Mutating a minibinder against phosphoheptose isomerase

This site on phosphoheptose isomerase posed a mixed chemical problem: a partner had to cover nonpolar side chains on helices and strands, satisfy the backbone hydrogen bonds of a strand edge, and sit among acidic residues. The starting design, an 86-residue minibinder, met it with two helices and two strands.

Target sequence: MDLIKRVTRHFTDSANLKLTLANELSSPIAMAAEKMFQCLLNEGKILACGNGGSAADAQHFAAELLNRFEMERPPLAAIALTTDSSTLTSIANDYHYNEIFSKQVRGLGHSRDVLLAISTSGNSANIIEAVKVAHEREMSVVALTGKGEVKWLSS

Starting binder: MSSSSSSSDDSEERRRIIERAREIAEELVSPIFSDEDASDDEKFLALLLAIFLILAPRVEYESEGELYIEIFDSKGKILVSASLSS

Every structure and every effect on binding described here was computed with a predictive model, and none was measured. Each design was made from the baseline, meaning the best binder up to that point, and compared with it. Mutations always refer to the binder.

1. With F33Y, F44I and L67Y, the binder's predicted hold on the target loosened greatly. Tyr33 kept target Met71 but lost Phe69 and Glu70, while Ile44 kept target Phe37 and Leu76 but lost Leu40. Position 67 only grazed the target either way. Thinner packing was a plausible cause, though no single mutation could be blamed, and all were dropped.

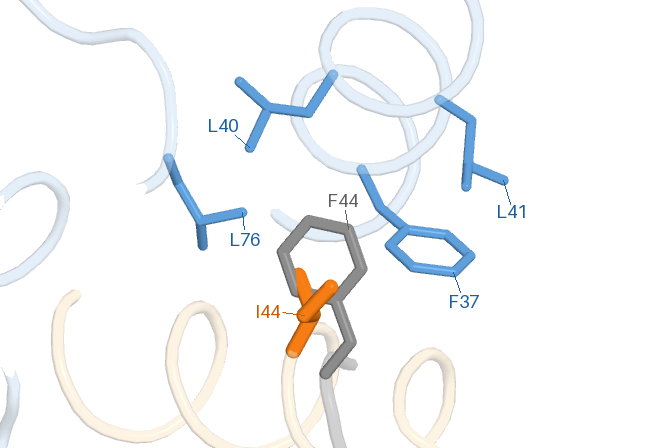
F44I beside target Phe37, Leu40 and Leu76, with the old side chain gray, the new one orange and target residues blue. The close-ups each come from a single predicted structure, whose polar contacts are dashed; the text counts only contacts that most of the models share.

2. Relative to the baseline, I24R, V59I and E62Q gave a roughly equivalent predicted binder. Arg24 still lay against target Leu21 and added a salt bridge to target Glu24, and Ile59 touched the same residues as the valine. Gln62 exchanged contacts with target Gly53 and Ser54 for Thr120 and removed a negative charge near target Asp57. Gains and losses may have cancelled, and the baseline stood.

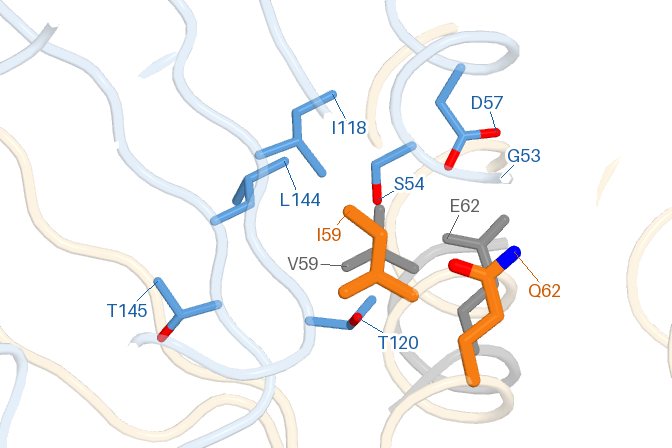
V59I and E62Q near target Ser54, Asp57, Ile118, Thr120 and Leu144.

3. The model said E26Q, E42L and E62K weakened the interface. Gln26 hydrogen-bonded to target Glu70 and Lys62 paired with target Asp57, replacing like-charge encounters. However, Leu42 gave up the salt bridge to target Arg6, and position 26 lost its packing on target Phe69. Better local charge matching evidently did not suffice, and the set was discarded.

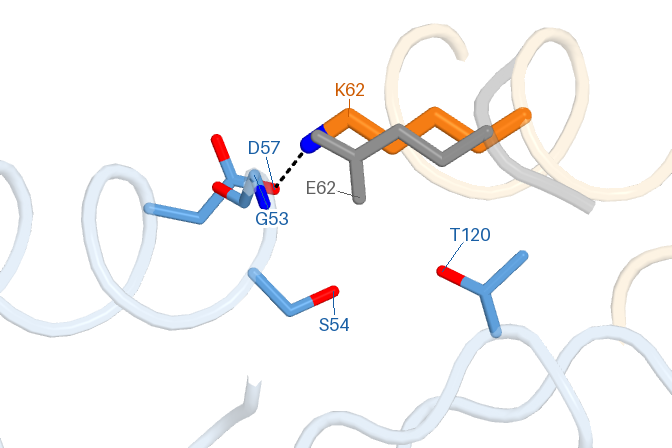
E62K with target Gly53, Ser54, Asp57 and Thr120.

4. With V80F, the computed grip loosened. On the binder's second strand, the larger ring kept target Met31 and added Pro28, but binder Ile71 lost target Val142 and binder Ser74 lost its hydrogen bond to target Ser140. The bulk may have nudged the neighboring strand, so valine stayed.

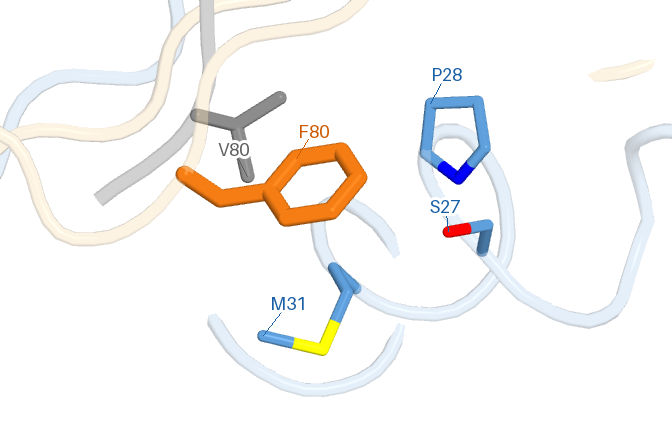
V80F against target Ser27, Pro28 and Met31.

5. Compared with the baseline, I69E made a far poorer predicted binder. Ile69, on the first strand, had rested on target Pro28 and Leu144; with glutamate, the binder could not be placed reliably. Burying a carboxylate between nonpolar side chains was the likely cost, and the mutation was rejected.

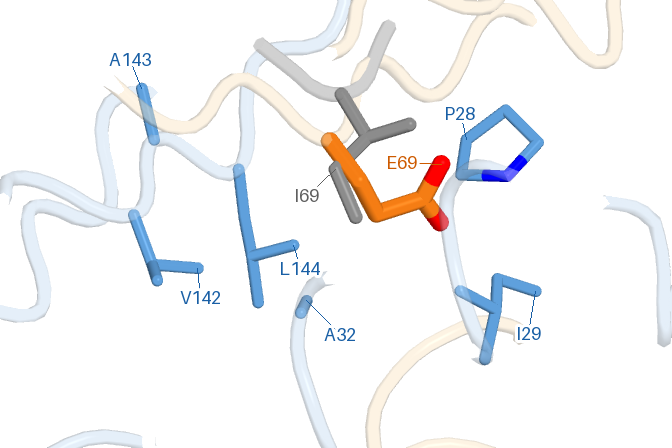
I69E among target Pro28, Ile29, Ala32 and Leu144.

6. According to the model, I69L left the interface about as strong as before. Leucine retained target Pro28 and Leu144 and also reached Ala32. Together with the glutamate result, this suggested that nonpolar character mattered more here than branching. Ile69 was kept.

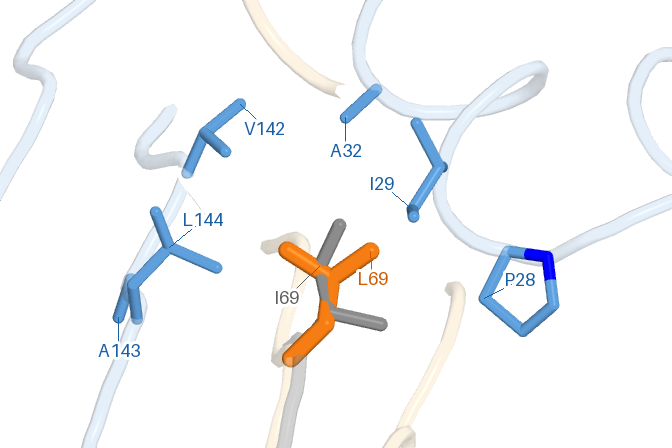
I69L among target Pro28, Ala32, Val142 and Leu144.

7. With I71D, the expected hold slackened sharply. Ile71, further along the same strand, had covered target Met31, Ala32 and Val142, and the mutant gave no trustworthy binding arrangement. Aspartate probably paid heavily to shed water in that greasy spot, and it also tends to suit strands poorly. The baseline was unchanged.

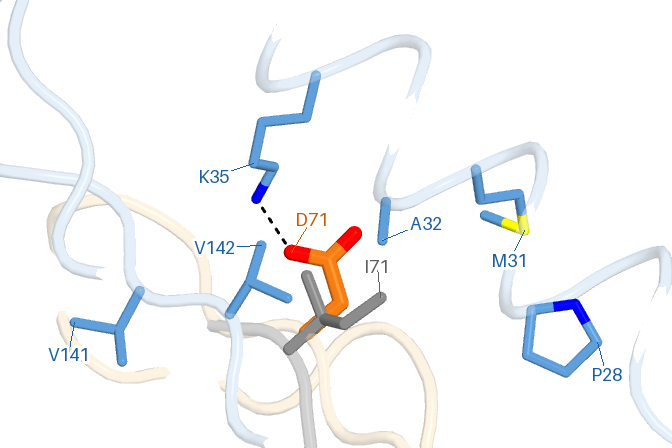
I71D facing target Met31, Ala32, Lys35 and Val142.

8. Against the baseline, I32V produced a comparable binder in the prediction. Shortening this side chain on the first helix removed its contact with target His10 and left no consistent replacement. That contact apparently contributed little, but valine offered no advantage and was not adopted.

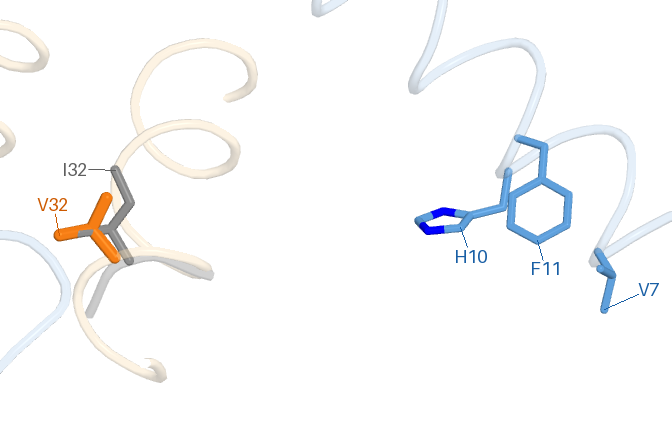
I32V near target Val7, His10 and Phe11.

9. The model indicated that L67M, Y68A and I78V weakened the interface. Ala68 preserved the backbone hydrogen bond to target Thr145 but lost the tyrosine's packing on target Gly146, Lys147 and Gly148. Met67 found target Leu25, and position 78 lost a marginal contact. The missing ring was the likeliest culprit, though it was not tested alone, and none was carried forward.

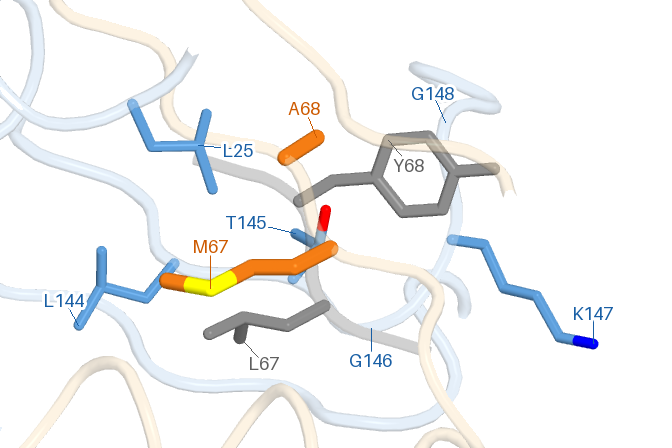
Y68A and L67M with target Leu25 and the stretch from Leu144 to Gly148.

10. With F52Y, the predicted hold became far weaker. Phe52, on the second helix, had nestled among target Ile29, Ala32, Ala33, Met36 and Val142, whereas the tyrosine version could not be positioned with confidence. The added hydroxyl presumably lacked room or a hydrogen-bond partner in this pocket. Phenylalanine remained.

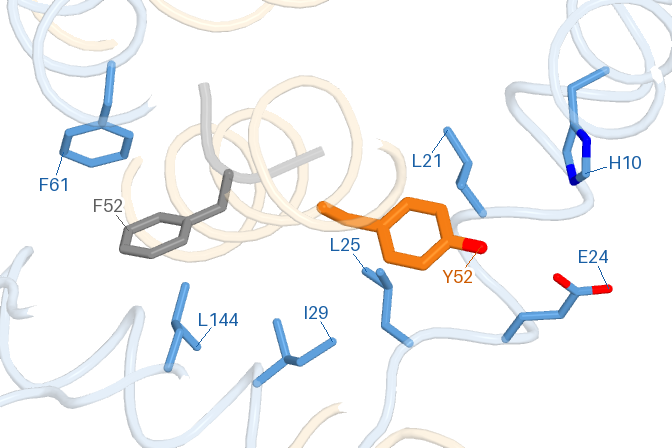
F52Y with target Leu21, Leu25, Ile29, Phe61 and Leu144.

11. Relative to the baseline, E26P made a poorer modelled binder. Glu26 had leaned on target Phe69 and Glu70, despite sharing the latter's charge. Proline made no lasting contact, the binder shifted, and its Phe33 lost target Glu70 and Met71. Lacking a backbone NH, proline may have distorted the first helix, and it was dropped.

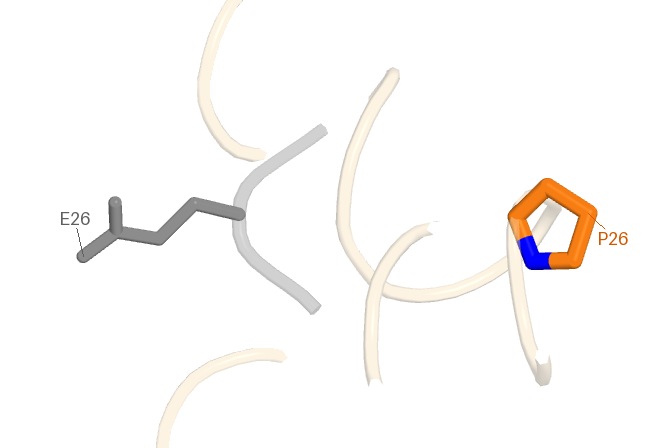
E26P with the old binder overlaid on the new pose and no target residue close enough to draw.

12. The model said E62D strengthened the interface. At the end of the second helix, Glu62 had touched target Gly53 and hydrogen-bonded to target Ser54. The shorter aspartate lost both interactions and still sat near the like charge of target Asp57, so the contacts did not explain the gain. This design became the baseline.

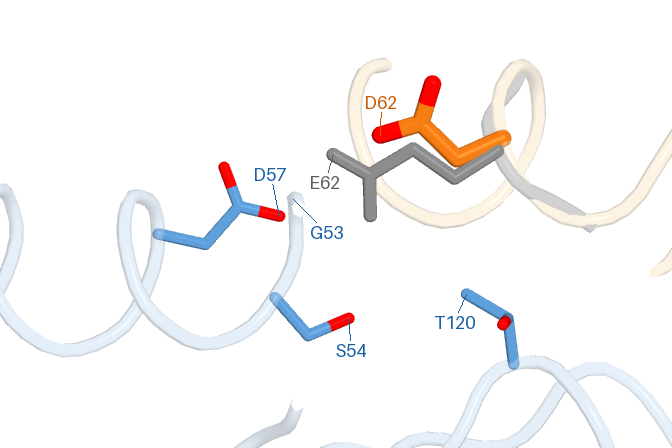
E62D beside target Gly53, Ser54, Asp57 and Thr120.

13. With P57R, the computed hold tightened. Pro57 had made no consistent contact, while arginine formed a salt bridge with target Glu24. Removing a proline from the second helix may also have helped, especially as a bridge to the same glutamate brought no net gain in design 2. P57R joined E62D in the baseline.

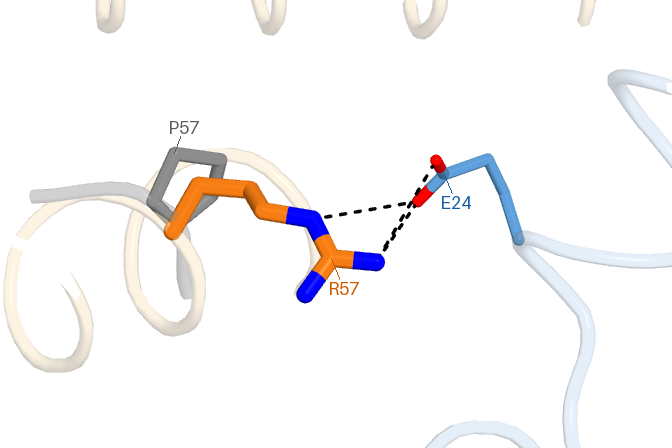
P57R and target Glu24.

14. Next to this baseline, L48I gave an about equal predicted binder. Both side chains reached target Met36 and Phe37 from the second helix, but isoleucine traded target Phe61 and Leu65 for Ala33 and Leu40. One set of nonpolar contacts seemed as useful as the other, and Leu48 stayed.

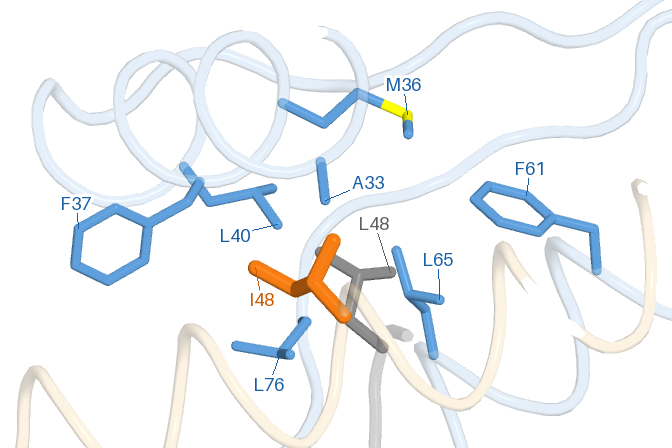
L48I among target Ala33, Met36, Phe37, Leu40, Phe61 and Leu65.

15. In the model, F52Q weakened the interface severely. Phe52 had contacted target Ile29, Ala32, Met36, Val142 and Leu144; glutamine held none of them, and the binder settled in a different arrangement. As with tyrosine, a polar group appeared unwelcome in this pocket, and the mutation was discarded.

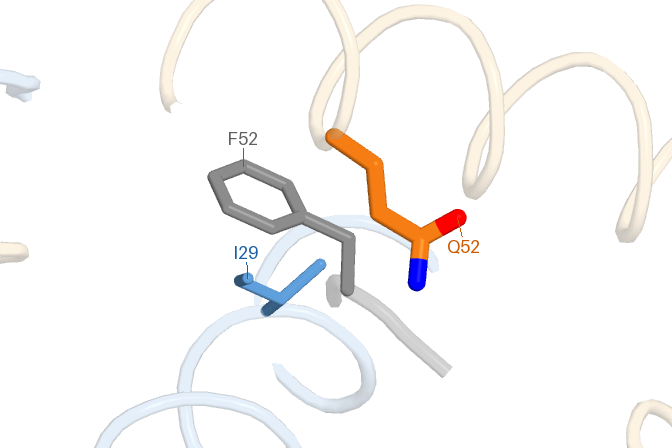
F52Q near target Ile29, with the old binder overlaid on the new pose.

16. With D41E, F44Y and S74Q, the predicted grip tightened. Glu41 kept target Phe37 and added Leu41. Tyr44 retained target Leu76 but left Phe37, Leu40 and Leu41 for the target's loop residues Arg73 and Pro74, where a hydroxyl might stay hydrated. Position 74 swapped a hydrogen bond to target Ser140 for one to the backbone of target Ser111 and touched target Glu138. Credit could not be divided, and all three were kept.

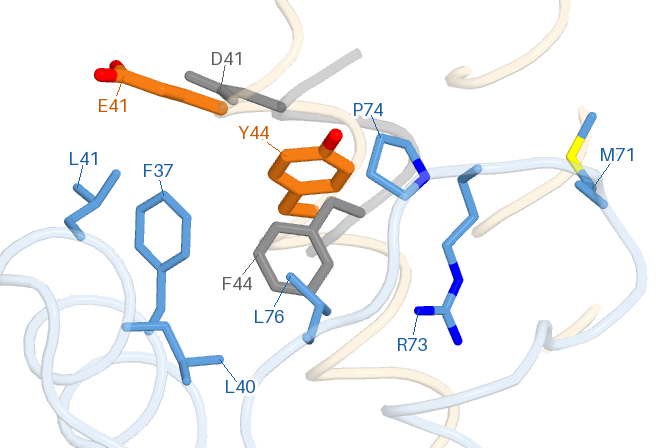
F44Y and D41E with target Phe37, Leu41, Arg73, Pro74 and Leu76.

The best design overall carried D41E, F44Y, P57R, E62D and S74Q, and was predicted to bind far better than the start, with a confidently modelled interface.

Final binder: MSSSSSSSDDSEERRRIIERAREIAEELVSPIFSDEDASDEEKYLALLLAIFLILARRVEYDSEGELYIEIFDQKGKILVSASLSS

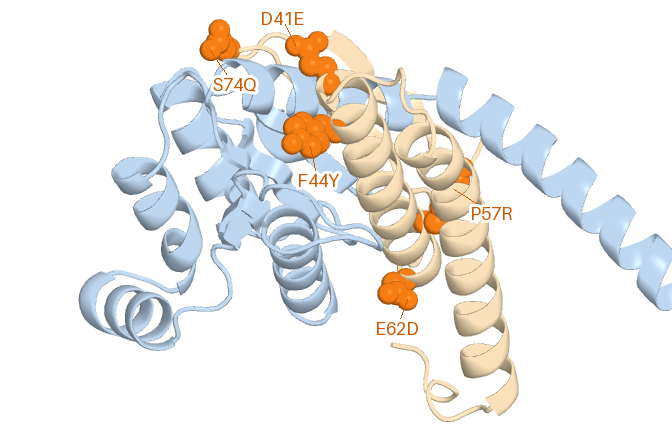
The whole final complex, with the target pale blue, the binder pale orange and side chains that differ from the start as orange spheres.

The predictions favored a nonpolar core on the binder's second helix, with phenylalanine at 52 and leucine or isoleucine at 48. The first strand paired its backbone with target Val141, Ala143 and Thr145, and did best with isoleucine or leucine at 69, isoleucine at 71 and probably the tyrosine ring at 68. Around that core, they favored Arg57 facing target Glu24, aspartate over glutamate at 62, and Glu41, Tyr44 and Gln74 as a set on the binder. They argued against polar groups at binder position 52, acids at 69 or 71, proline at helical positions 26 and 57, and a bulky ring at 80.